The target was a kinesin light chain from Rotaria, possibly a single domain of the protein. Its sequence was: MGEYSKALEYYEKDLDIMKKALPSTHPHLAMSYNNIGAVYNDMGEYSKALEYYEKDLDIMKEALPPAHPDLASSYSCIGKVHKNMGEYSKALPLLEKALSIRLKSLPSTHPHIKSVLNAIARVKEKF

The site was a mostly helical surface that mixed hydrophobic and charged side chains. The binder was an antibody Fv, which started as: VH: QVQLQESGAELVRPGASVKLSCKASGYNFTSKYMNWVKQRPGQGLEWIGNIYPGNGNTNYNQKFKDKATLTVDKSSNTAYIQLSSPTSEDSAVYYCTREDGPNSYWGQGTTLTVSA VL: DIQLTQSPALMSASPGEKVTMTCSASSSITLDYWYQQKPRSSPKPWIYLVIQLLSGVPARFSGSGSGTSYSLTISSMEAEDAATYYCQQRREPFITFGGGTKLELK

Modelled complex:
Amino acid sequence: MGEYSKALEYYEKDLDIMKKALPSTHPHLAMSYNNIGAVYNDMGEYSKALEYYEKDLDIMKEALPPAHPDLASSYSCIGKVHKNMGEYSKALPLLEKALSIRLKSLPSTHPHIKSVLNAIARVKEKF
Amino acid sequence: QVQLQESGAELVRPGASVKLSCKASGYNFTSKYMNWVKQRPGQGLEWIGNIYPGNGNTNYNQKFKDKATLTVDKSSNTAYIQLSSPTSEDSAVYYCTREDGPNSYWGQGTTLTVSA
Amino acid sequence: DIQLTQSPALMSASPGEKVTMTCSASSSITLDYWYQQKPRSSPKPWIYLVIQLLSGVPARFSGSGSGTSYSLTISSMEAEDAATYYCQQRREPFITFGGGTKLELK
């Protein structure tokens, strides 16, 4: 219960410091946004999770090539939030994009491929 | 173990309505969609539609919307496909099939022959 | 509606040859299954979600692809691999099958 509030306090303090020290498009800000998004997702605060994950994605799209593994992680995180919201038609394209990127760079036994395949399977079961 | 047992082969005259069955066992019948698939001799697989036994909801391939009617009997764990006004184009093997993640279970198929 | 186009419709291979067949989708999907079907038998699920070989499927089989282009590969043809292979996808409640690739032993 209180562990989520303390984690957010820590991450938001860290973010505030980084915002003062770094340009608004810096990749370390994307990491902070991702961490905060993950906490909100675990809390069930999905609208806030999406807000932070979209900020993560915006920076990553500008900073990374389209097939970069970190970009796949951003798509996977957003897709999983939509899955948790029951928004399966929004979730599926994002998860499929993450899978497409990961299959180009990772072996089929890699945990990240298994994770996104499991998420896709759960979304498809709901259709 | 999951089993899908289909009814036996049928020979019918054109226009005589026919109803094929698929008895399911080894899983919770009401919790998974049951699909029906058509395969004409020497040809590929065509999805006809599916039914959710828990609430009776159906989805049809548009090609089969006016041909096939899918129903279930929850008390006997049996799914049915009824074909209206059969023609020679309806002569095929009909499969019931159920997906559950990596699992895809198929009945043995029912051969329907529509005579001239 | 999503259409799946398999290519070639018919092919043959000698024992030991590498076999590759394709499944093209009309729009971006994740391919759900490859099926193997032998004469007078029900289709058997063979590969799940693009890459996952199902129980009892020989290691010489593999699946690959993403978006609109998918492949099934046999690294070294065996006589028992002669069959018809179908790809399948599911989007929402609808299922689409490819037209099949018939693989014959040369």

Residues are numbered sequentially along each chain, and "heavy-chain" and "light-chain" below always mean the antibody. The structures and binding effects described here, however plausible, were computed rather than measured.

In the starting model, light-chain T30 and R91 made polar contacts with target E96, while light-chain D32 and R90 engaged target K124. Light-chain L49, I51 and Q52 gathered around target L117, and light-chain E92 lay against target F127. Each mutant was made from and compared with the reference, meaning the best design up to that point.

Light-chain P93I was predicted to render the binder far more potent at binding the target. The proline, in CDR-L3, had made no lasting contact with the target, whereas the isoleucine packed against target F127. A branched aliphatic side chain is a good partner for a phenyl ring, so hydrophobic burial probably contributed, although removing proline's constraint on the backbone may also have helped. This mutant became the reference.

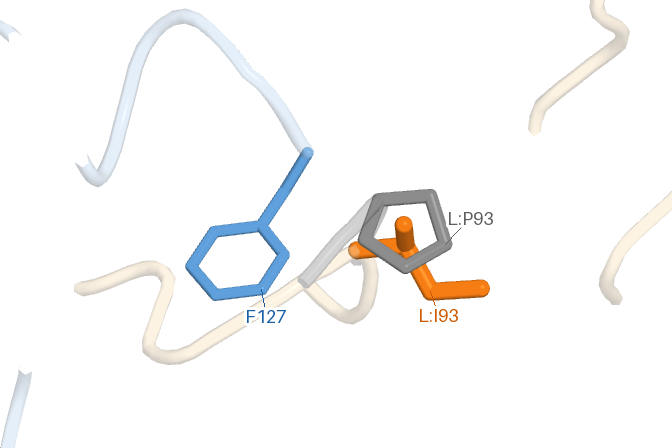
Light-chain P93I beside target F127, with the old side chain in gray, the new one in orange and the target in blue. In every panel, a dashed line is a polar contact in that particular model; some don't hold up in repeat predictions, and the text doesn't count them.

Owing to light-chain Q52N, the complex was predicted to weaken. The CDR-L2 glutamine had rested on target L117, but asparagine, which carries the same amide on a chain one methylene shorter, only grazed it. Lost reach was a plausible cause, and a backbone hydrogen bond gained between light-chain T30 and target K124 apparently did not compensate. The glutamine was kept.

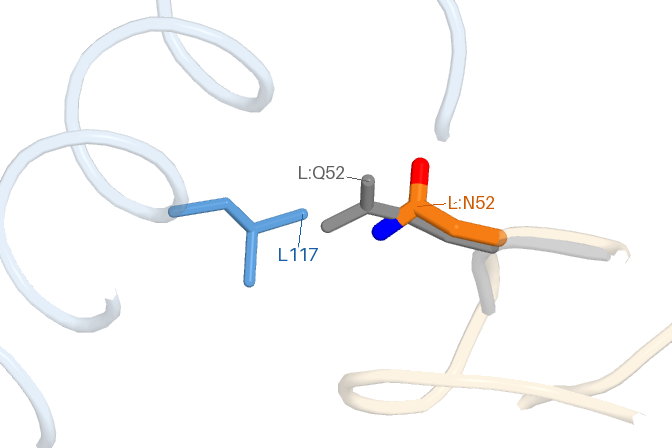
Light-chain Q52N with target L117.

The modeled complex suggested that light-chain L49Y, versus the reference, loosened binding to the target. This CDR-L2 leucine had sat against target L117, I120, A121 and K124. Tyrosine gave up A121, reached target L99 and E96, and hydrogen-bonded to the latter. Meanwhile, light-chain I51 lost its packing with target L117, as did light-chain framework residue S66 with target S100. The larger ring seemed to win its contacts at the expense of the surrounding fit, and the mutation was dropped.

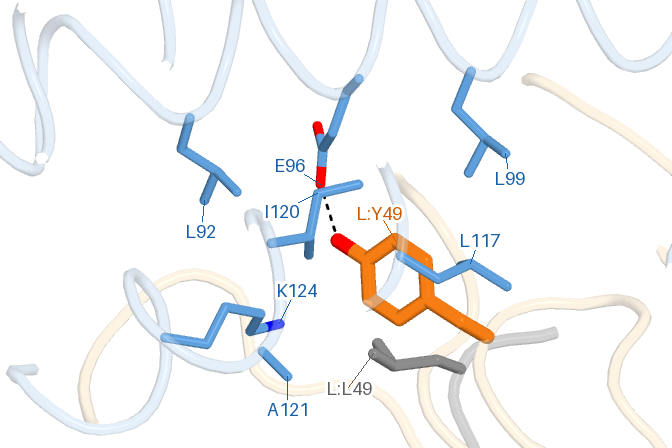
Light-chain L49Y among target L92, E96, L99, L117, I120, A121 and K124.

Heavy-chain G101K rendered the binder far less potent at binding the target, according to the prediction. The CDR-H3 glycine had only brushed target E125. A lysine might have been expected to pair with that acid, but the mutant could not be placed reliably on the target, so no new contacts were available to explain the loss. The loop may have needed glycine's small size or backbone freedom. The reference was unchanged.

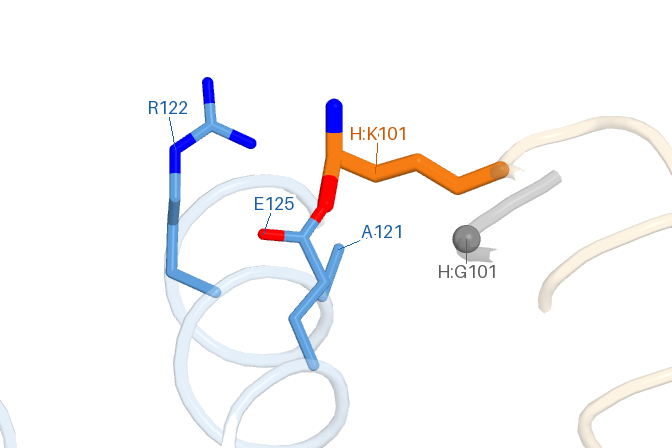
Heavy-chain G101K near target A121, R122 and E125.

With light-chain E92F, the modeled complex weakened. In the reference, this CDR-L3 glutamate hydrogen-bonded to target S89 and leaned on target F127. Phenylalanine touched both, along with target L92, but its side chain could not form the hydrogen bond. The added nonpolar contact was evidently a poor exchange for a polar interaction, and the glutamate stayed.

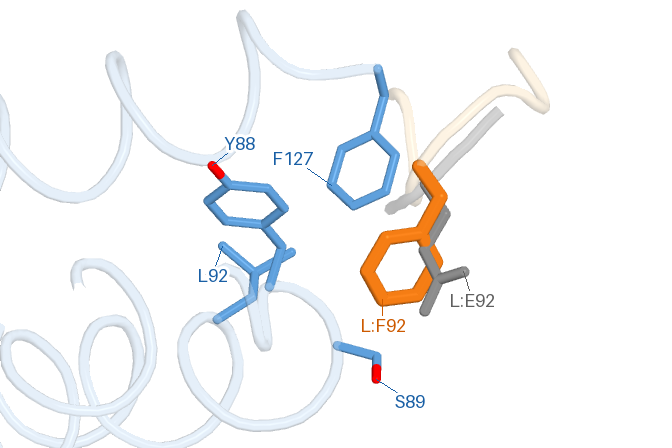
Light-chain E92F with target Y88, S89, L92 and F127.

Modeling suggested that light-chain R90M greatly loosened binding relative to the reference. The CDR-L3 arginine had held target K124 through hydrogen bonds involving both its own backbone and that of the lysine. With methionine, no trustworthy bound arrangement emerged. Methionine retains much of arginine's length but has neither its charge nor its side-chain hydrogen-bond donors, which may have been needed to seat the loop. The mutation was discarded.

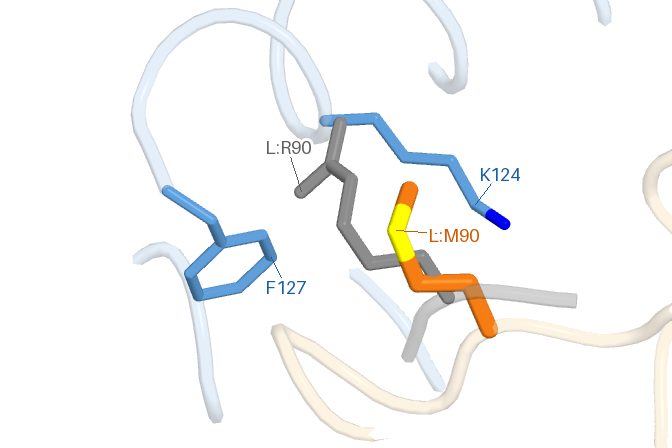
Light-chain R90M with target K124 and F127.

Light-chain T30E was predicted to make the binder much less potent at binding the target. The CDR-L1 threonine had nestled against target E96 and hydrogen-bonded to it, while the mutant's position on the target was too uncertain to interpret. Repulsion was the likeliest explanation, since the mutation put a carboxylate right beside that of E96. The threonine was retained.

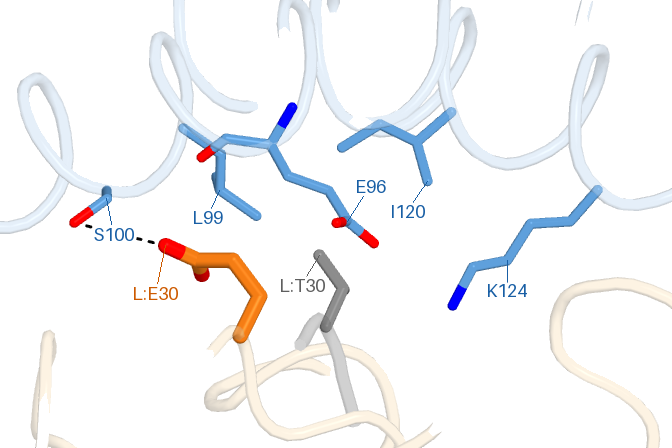
Light-chain T30E among target E96, L99, S100, I120 and K124.

Owing to light-chain I51F, the predicted complex strengthened. The CDR-L2 isoleucine had contacted target S108 and L117, and phenylalanine kept both while extending to target L103. The ring probably covered this leucine-rich patch more fully. Elsewhere, light-chain T30 gained packing with target I120 and a backbone hydrogen bond to target K124, while light-chain Q52 and S66 no longer packed against target L117 and S100, respectively. Some of the benefit may therefore have come from a shift in how the binder sat. The mutation joined light-chain P93I in the new reference.

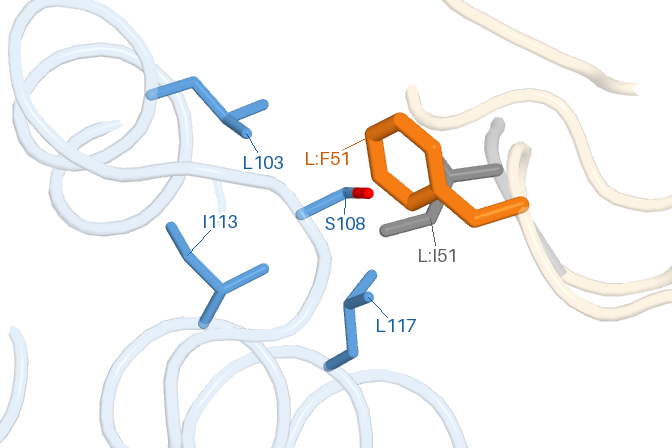
Light-chain I51F with target L103, S108, I113 and L117.

The modeled complex suggested that heavy-chain Y33R, versus the reference, tightened binding to the target. The CDR-H1 tyrosine had made only glancing contact with target F127, whereas arginine hydrogen-bonded to that residue's backbone. Its long, flexible side chain presumably brought a donor within reach of a backbone oxygen. Because F127 ended the target sequence as modeled, a positive charge may also have suited the chain terminus. This mutation was carried forward as well.

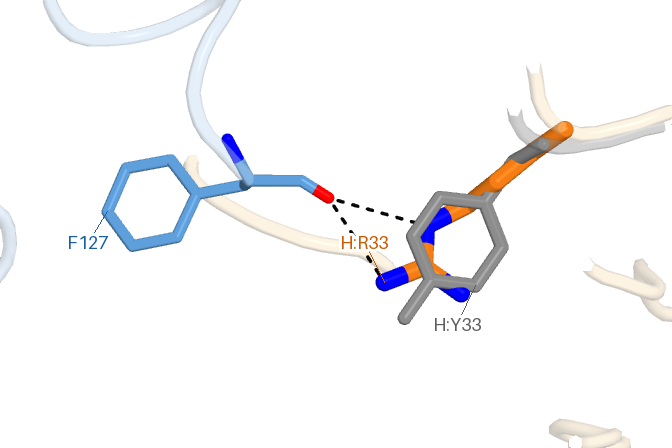
Heavy-chain Y33R beside target F127.

Heavy-chain P102E left the binder neither more nor less potent in its predicted binding. Neither proline nor glutamate made a consistent target contact from this CDR-H3 position, which probably explained why so different a side chain was tolerated. Light-chain T30 lost its packing against target E96, at no evident net cost. The reference stayed as it was.

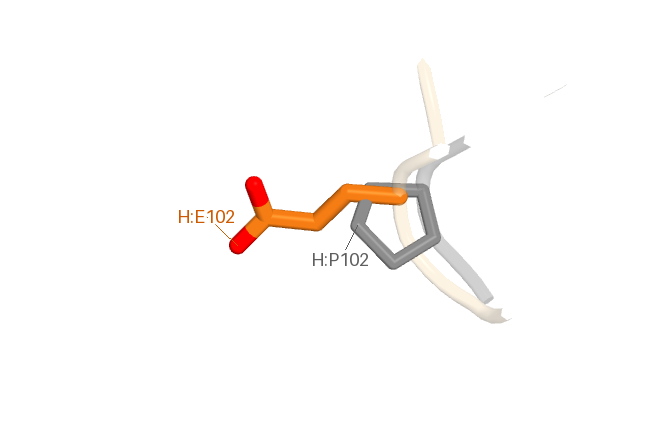
Heavy-chain P102E, with no target residue close enough to be drawn.

With heavy-chain N103D, the complex was predicted to hold about as well as before. The mutation replaced an amide with an acid of nearly the same shape in CDR-H3. Neither residue engaged the target in any sustained way, so the new charge seemingly had little to attract or repel. It was not adopted.

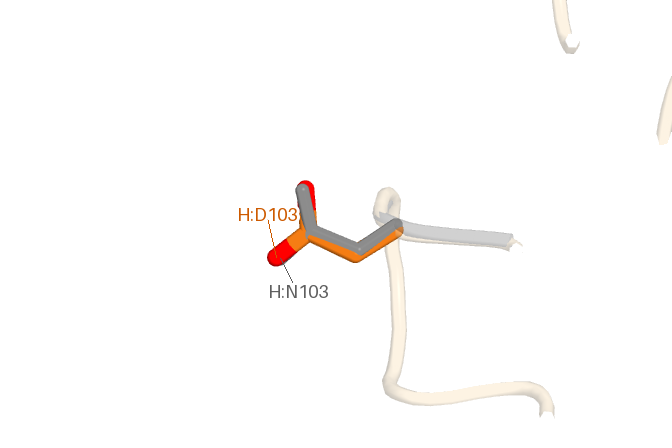
Heavy-chain N103D, with the target too distant to appear.

The model suggested that heavy-chain D100K did not appreciably change binding compared with the reference. Aspartate and lysine alike lacked a stable partner on the target. That even a charge reversal made so little difference implied that this CDR-H3 side chain contributed little to the interface. The aspartate remained.

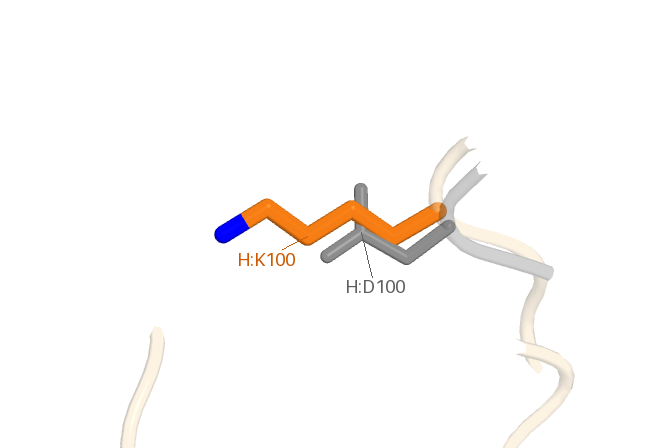
Heavy-chain D100K, without any target residue in drawing range.

Light-chain L49Y, now made in a reference that included light-chain F51 and heavy-chain R33, was predicted to render the binder far less potent at binding the target. Here the leucine had packed only against target L117. Tyrosine added target L99, I120 and K124 and again hydrogen-bonded to target E96, while heavy-chain R33 gained packing with target F127. However, light-chain T30 lost its backbone hydrogen bond to target E96 and its contact with target I120, and light-chain D32 stopped packing against target K124. In both backgrounds, the bulkier residue appeared to displace useful interactions nearby. The leucine was kept.

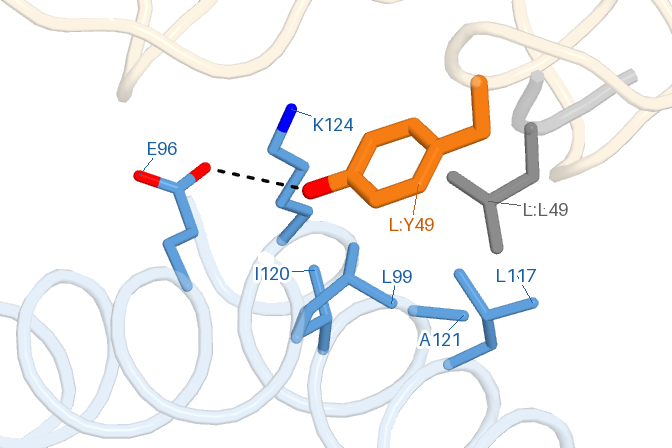
Light-chain L49Y among target E96, L99, L117, I120, A121 and K124.

After light-chain T30L, the computed complex stayed about as strong as before. Threonine had hydrogen-bonded to target E96, made backbone hydrogen bonds to target E96 and K124, and packed against E96 and target I120. Leucine lost those bonds and lay against target L99 and I120. Hydrophobic contact apparently made up for the polar interactions, suggesting that glutamate had fared badly here more through its charge than through the loss of threonine. The reference was not replaced.

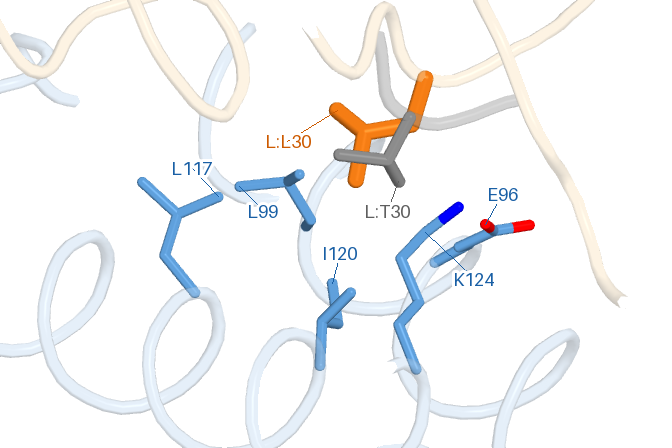
Light-chain T30L among target E96, L99, L117, I120 and K124.

The best design overall combined light-chain P93I and I51F with heavy-chain Y33R, and was predicted to bind far better than the starting Fv. Its sequence was: VH: QVQLQESGAELVRPGASVKLSCKASGYNFTSKRMNWVKQRPGQGLEWIGNIYPGNGNTNYNQKFKDKATLTVDKSSNTAYIQLSSPTSEDSAVYYCTREDGPNSYWGQGTTLTVSA VL: DIQLTQSPALMSASPGEKVTMTCSASSSITLDYWYQQKPRSSPKPWIYLVFQLLSGVPARFSGSGSGTSYSLTISSMEAEDAATYYCQQRREIFITFGGGTKLELK

Its interface was modeled with confidence. The contact first seen between light-chain I93 and target F127 was not among its steady contacts, however, so the reason for that mutation's large benefit remained uncertain.

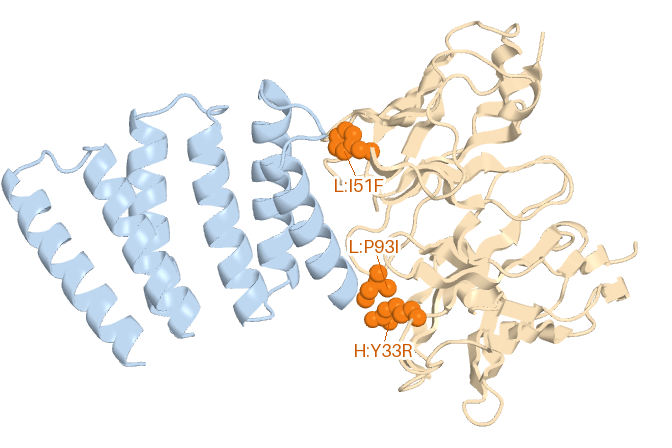
The whole final complex, with the target in pale blue, the binder in pale orange and the side chains that differ from the start as orange spheres.

Taken together, the predictions favored a binder that met target E96 and K124 with complementary polar groups, chiefly salt bridges from light-chain R91 and D32, respectively, and hydrogen bonds from light-chain R90 to K124. Light-chain position 30 accepted either threonine or leucine. The patch around target L103 and L117 preferred an aromatic ring at light-chain 51, leucine over tyrosine at 49, and glutamine over asparagine at 52. Near target F127, the favored residues were isoleucine at light-chain 93, a glutamate able to bond to target S89 at light-chain 92, and arginine at heavy-chain 33. Changes of charge at heavy-chain 100, 102 and 103 offered no gain. The predictions argued against an acid beside target E96, methionine at light-chain 90, lysine in place of heavy-chain G101, and large rings that added contacts by sacrificing existing hydrogen bonds or crowding their neighbors.